An exposed β-strand offers a binder backbone hydrogen bonds that water can supply just as well, so a partner must also complement the side chains around it. On the archaeal acyl-CoA thioesterase considered here, such a strand lies beside helices and loops that mix apolar, polar and charged groups. All structures and effects on binding described below are informed guesses from computational prediction, and none is measured.

The target sequence is: MSTYTTEIDIRFRDIDAMGHVNNAVYATYVEQARTEYFRDVLDADLSRVSTVLASLSLDFRRPVELTDGAVAVKLDVAELGRSSVTMTHELRVDGELVAEGEATLVSLDPDSGEPAPVPPAFREGMASYHEL

The starting design is a 73-residue minibinder: LREALENNDAYEVKRPDEDGNEVIVTVAPKLDFQGRPYYLVDIDFWEDGQQKLKAFSVPKEDEAIDRVVEILN

Initially, Gln51, Leu53, Ala55 and Ser57 of the binder's fourth strand pair with the backbone of target Phe60, Leu58, Leu56 and Leu53, respectively. A binder loop rests Phe33 against target Thr35, Leu46 and Val49, while its neighbour Gln34 hydrogen-bonds to the backbone of target Ser47 and Val49. Each round modifies the best design so far, the incumbent, and is judged against it.

In round 1, the A28F + V69E variant is predicted to gain affinity for the target and becomes the incumbent. On the binder's second strand, Phe28 reaches target Ala24, where alanine made no steady contact, and binder Lys30 gains a salt bridge to target Glu31. Binder position 69, in the second helix, makes no stable contact either way. Added apolar burial is a plausible cause, but the two changes are not separated.

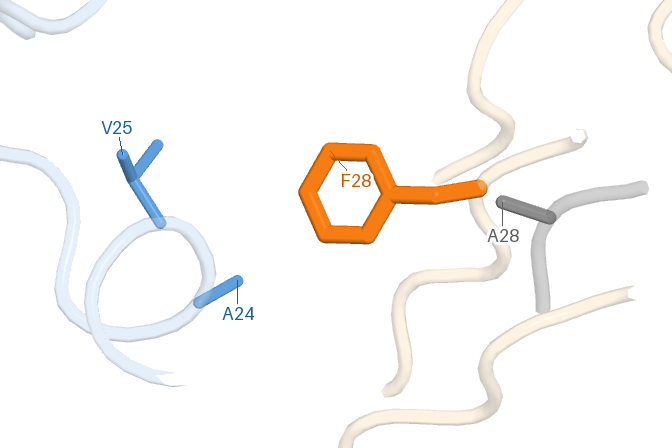
The A28F change, with the old side chain in gray, the new one in orange, and target Ala24 and Val25 in blue. Dashes in these pictures mark polar contacts in a single prediction; the text follows the consensus of the predictions, so the two can differ.

With Y38W + Q50H in round 2, the modelled association seems to deteriorate. On the binder's third strand, Trp38 trades tyrosine's hydrogen bond to target Glu31 for packing against target Val52 and Leu108. On the fourth, His50 only grazes target Asp59, against which glutamine rested, and binder Lys52 loses its salt bridge to that residue. The new packing apparently fails to repay these losses, though either change could be responsible.

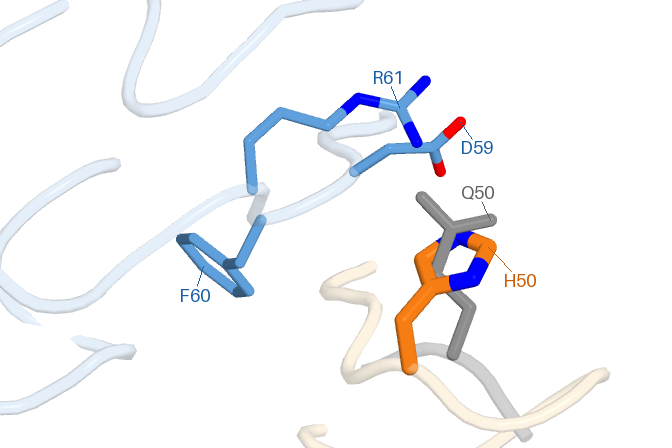
The Q50H change beside target Asp59, Phe60 and Arg61.

If the binder takes on Q34V in round 3, its predicted engagement will likely be impaired. Valine in this loop still touches target Ser47, but the hydrogen bonds to the backbone of target Ser47 and Val49 disappear, as does contact with target Pro110. The position probably needs glutamine's reach and polar amide.

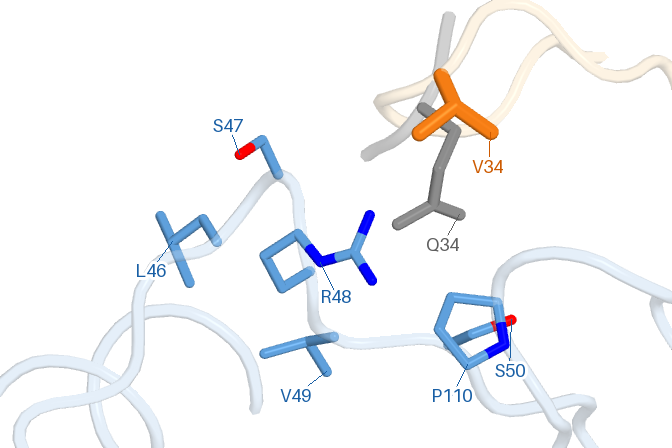
The Q34V change with target Leu46 through Ser50 and Pro110.

The F56M variant of round 4 is expected to keep the incumbent's affinity and is not adopted. Either side chain at this fourth-strand position merely skims target Leu53 and Ala54, which suggests that the aromatic ring contributes little to the interface.

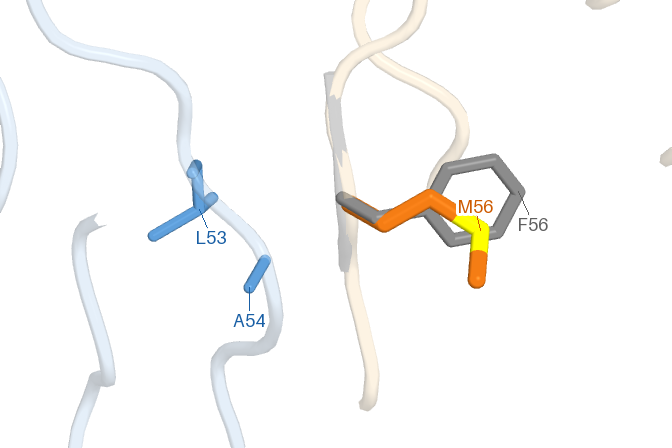
The F56M change near target Leu53 and Ala54.

With E12R in round 5, the computed association seems to hold, and the incumbent stays. Glu12, on the binder's first strand, has no steady partner, and arginine only brushes target Asn22. The position is presumably too peripheral for a charge reversal to matter.

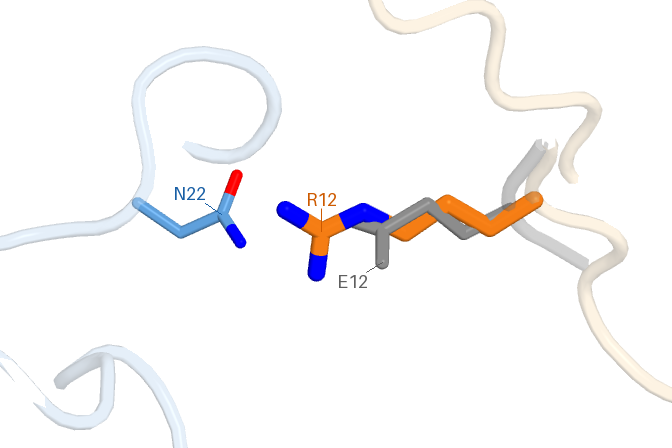
The E12R change near target Asn22.

If the binder acquires S57D in round 6, its engagement is predicted to be enhanced, and the change is carried forward. Asp57, on the binder's fourth strand, retains serine's backbone pairing with target Leu53, adds a hydrogen bond to that residue's backbone, and settles against target Val52 and Leu53. This may secure one end of the paired strands.

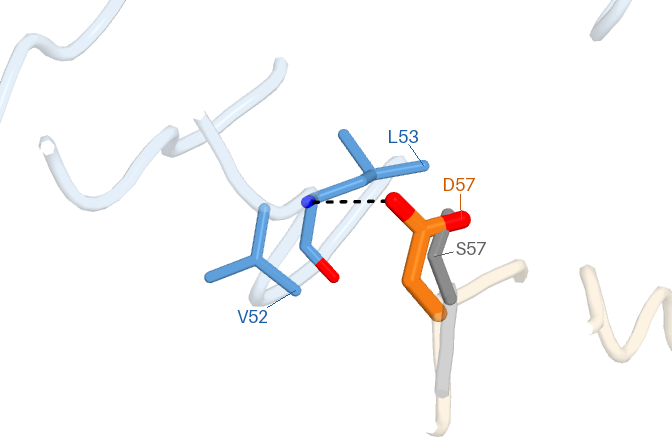
The S57D change beside target Val52 and Leu53.

In round 7, the K52N variant is predicted to lose affinity. Lys52 extends from the binder's fourth strand to form a salt bridge with target Asp59, whereas the shorter, neutral asparagine scarcely reaches target Leu58, Asp59 and Phe60. Loss of the charge pair is the likeliest explanation.

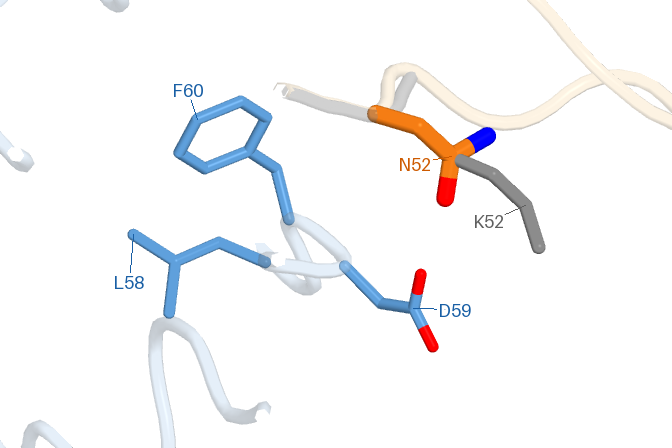
The K52N change opposite target Leu58, Asp59 and Phe60.

With Q51N + L53W in round 8, the modelled association seems to deteriorate sharply. Binder Asn51 hydrogen-bonds to target Asn23 but gives up the backbone pairing with target Phe60. Binder Trp53 keeps leucine's contacts with target Leu56, Leu58 and Phe60 and extends to target Ala24 and Ala27. Meanwhile, binder Phe28, Phe33 and Gln34 lose their packing on target Ala24, Leu46 and Pro110, respectively. The bulky indole may wedge the partners apart, although its effect is not isolated.

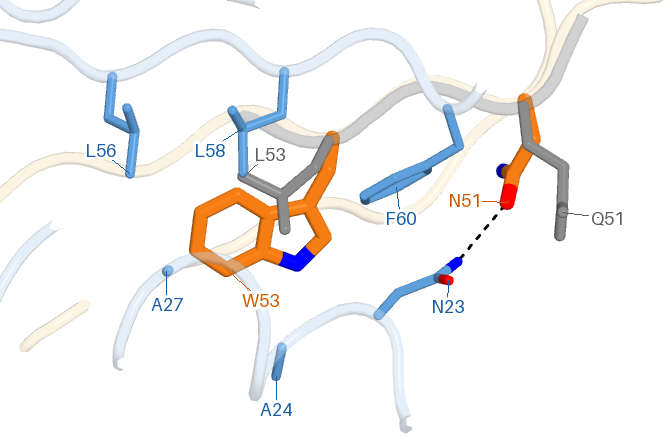
The Q51N + L53W changes among target Asn23, Ala24, Ala27, Leu56, Leu58 and Phe60.

If the binder takes on Y11F in round 9, its predicted engagement will likely be preserved, leaving the incumbent in place. Neither ring at this first-strand position contacts the target steadily, so the hydroxyl appears dispensable.

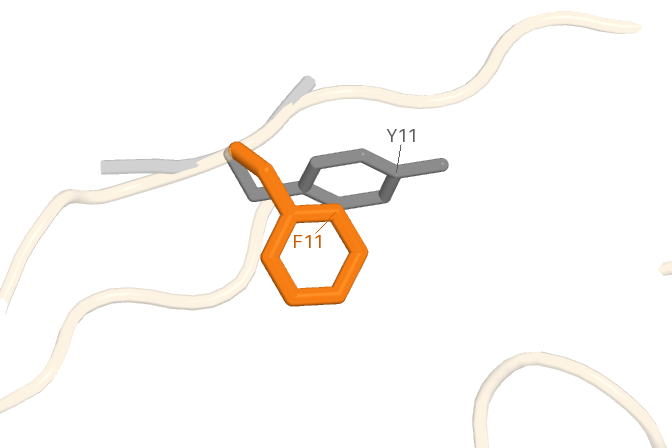
The Y11F change, with no target residue close enough to be drawn.

The L53Y + D57F variant of round 10 is predicted to lose a great deal of affinity. Aromatic rings replace both the binder leucine that lies against target Leu56, Leu58 and Phe60 and the aspartate that bonds to target Leu53. The complex cannot be modelled with confidence, so there are no new contacts to interpret, and crowding along the paired strands remains a conjecture.

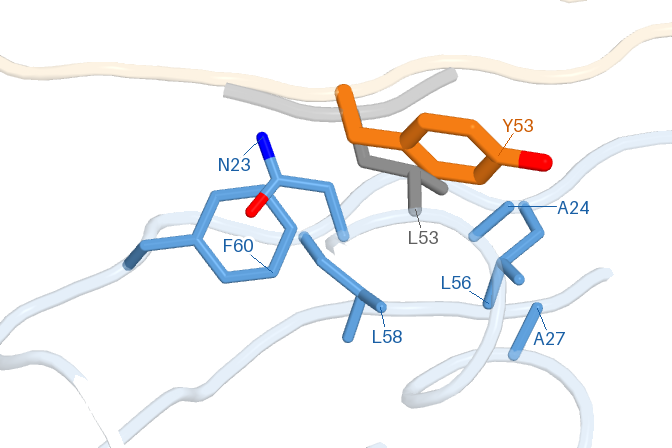
The L53Y change with target Asn23, Ala24, Ala27, Leu56, Leu58 and Phe60.

With D44M in round 11, the computed association seems to weaken. On the binder's third strand, methionine keeps aspartate's contact with target Asn23 and also reaches target Tyr26 and Phe60. These contacts do not explain the decline, though a short polar group may better suit the asparagine amide.

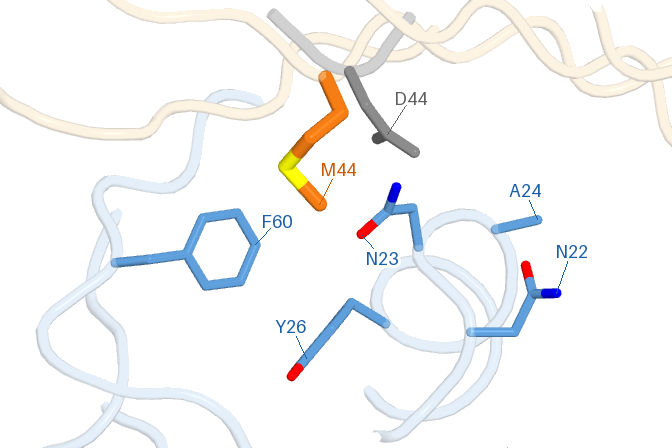
The D44M change near target Asn22, Asn23, Ala24, Tyr26 and Phe60.

If the binder acquires D42I in round 12, its engagement is expected to be preserved, and the change is not kept. Asp42, on the binder's third strand, sits against target Ala24, and isoleucine spans both Ala24 and Ala27 of that helix. The broader apolar contact brings no evident net benefit.

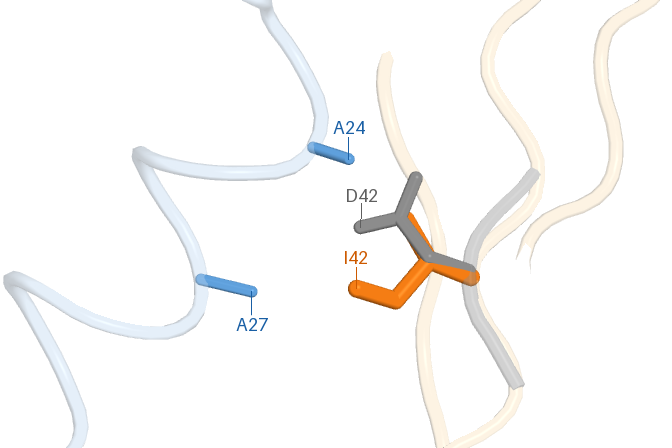
The D42I change facing target Ala24 and Ala27.

In round 13, the Q51N + D57T variant is predicted to match the affinity of the incumbent, which is retained. Binder Asn51 bonds to target Asn23, this time keeping its pairing with target Phe60. Binder Thr57 maintains aspartate's hydrogen bonds to target Leu53, though not its contact with target Val52. Unless the changes offset each other, position 57 needs no charge, and tryptophan becomes the likelier cause of the loss in round 8.

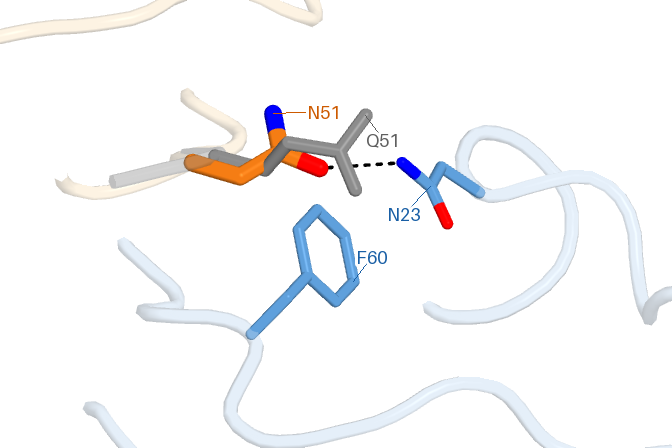
The Q51N change with target Asn23 and Phe60.

With L53M in round 14, the modelled association seems to hold, and leucine stays. Binder Met53 preserves the backbone pairing and leucine's packing partners while extending to target Ala24, Tyr26 and Ala27. A flexible chain apparently fits between the target's strand and helix without improving on leucine.

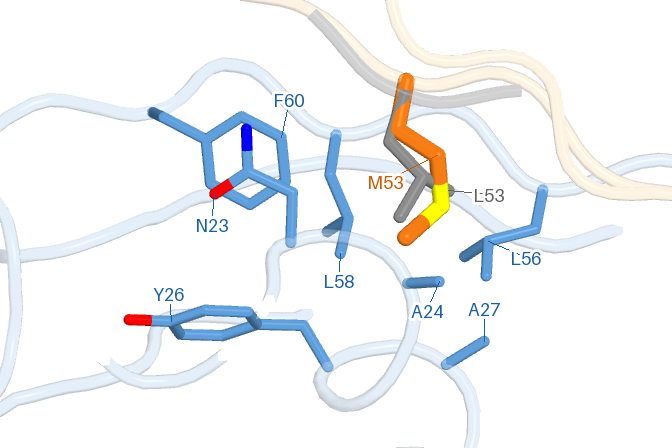
The L53M change among target Asn23, Ala24, Tyr26, Ala27, Leu56, Leu58 and Phe60.

If the binder takes on F33D + Q34E in round 15, its predicted engagement will likely be severely impaired. In the binder loop, Asp33 leaves the patch formed by target Thr35, Leu46 and Val49 and touches target Ser47 instead. Binder Glu34 loses glutamine's hydrogen bonds and hardly meets target Pro110. Carboxylates are costly to bury and cannot donate hydrogen bonds, so both changes may contribute.

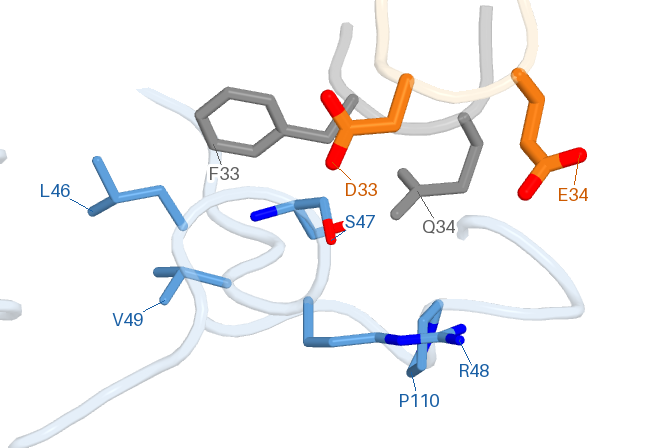
The F33D + Q34E changes, with the old binder laid onto the new pose, near target Leu46 through Val49 and Pro110.

The D42A variant of round 16 is predicted to gain affinity and becomes the incumbent. Alanine keeps the contact with target Ala24, while binder Thr26 now meets that same residue, binder Phe28 reaches target Thr28, and binder Asp44 hydrogen-bonds to target Asn23. Since isoleucine also removes the charge yet gives no gain, small size probably matters, letting the sheet settle against the helix.

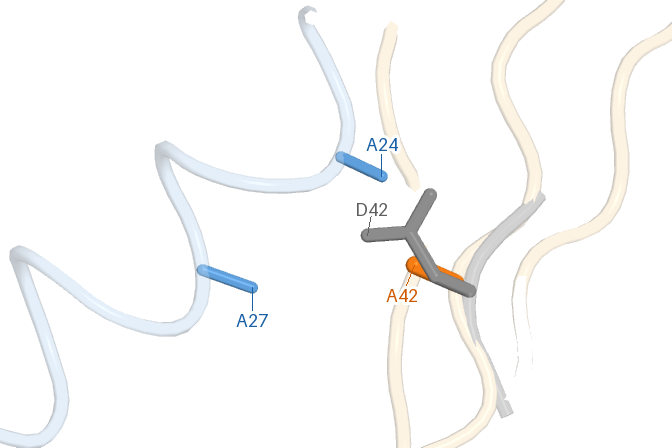
The D42A change facing target Ala24 and Ala27.

With K60T in round 17, the computed association seems to hold, and the incumbent is unchanged. Neither lysine nor threonine at this binder loop position makes lasting contact with the target.

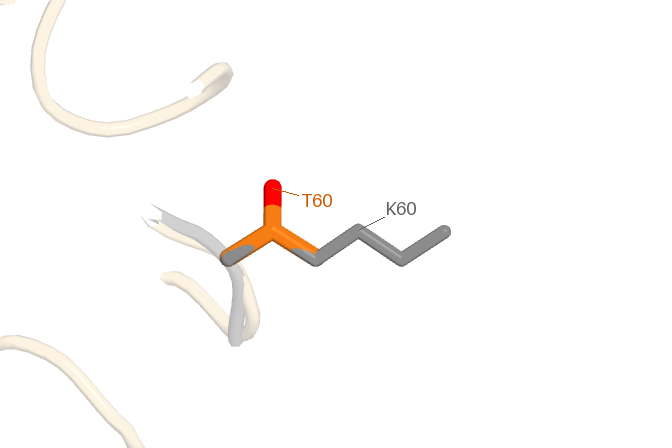
The K60T change, with no target residue near enough to be shown.

The best design overall carries A28F + D42A + S57D + V69E, has a confidently modelled interface, and is predicted to bind far better than the starting design.

Its sequence is: LREALENNDAYEVKRPDEDGNEVIVTVFPKLDFQGRPYYLVAIDFWEDGQQKLKAFDVPKEDEAIDRVEEILN

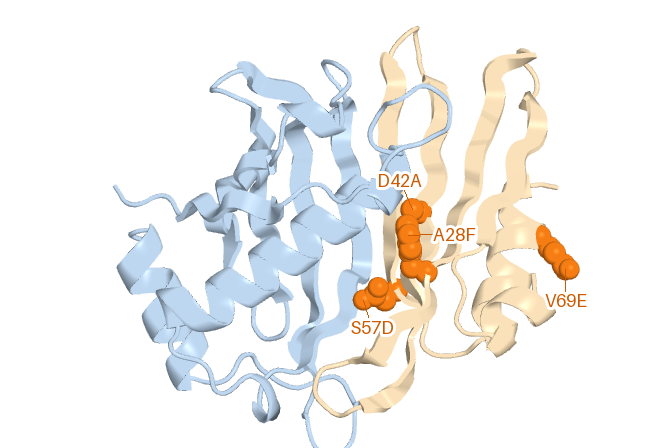
The final complex, with the target in pale blue, the binder in pale orange, and side chains that differ from the start as orange spheres.

The predictions favor a binder that pairs with the target's strand through positions 51, 53, 55 and 57. Along this binder strand, they prefer a cation at 52 opposite target Asp59, leucine or methionine at 53, and a short hydrogen-bonding residue at 57, aspartate or perhaps threonine. Against the target's helices, the favored binder has alanine at 42 and aspartate at 44, probably helped by Phe28 and by Lys30 and Tyr38 as partners for target Glu31. Its loop presents Phe33 to the largely apolar patch and the Gln34 amide to the target backbone. Changes at binder positions 11, 12, 56 and 60 make little difference.

The predictions argue against acidic residues at binder positions 33 and 34 together, valine at 34, methionine at 44 and probably aromatic bulk at 53, although such rings appear only in paired changes. On this target, additional contact alone does not ensure better predicted binding, particularly when it costs an existing hydrogen bond or salt bridge.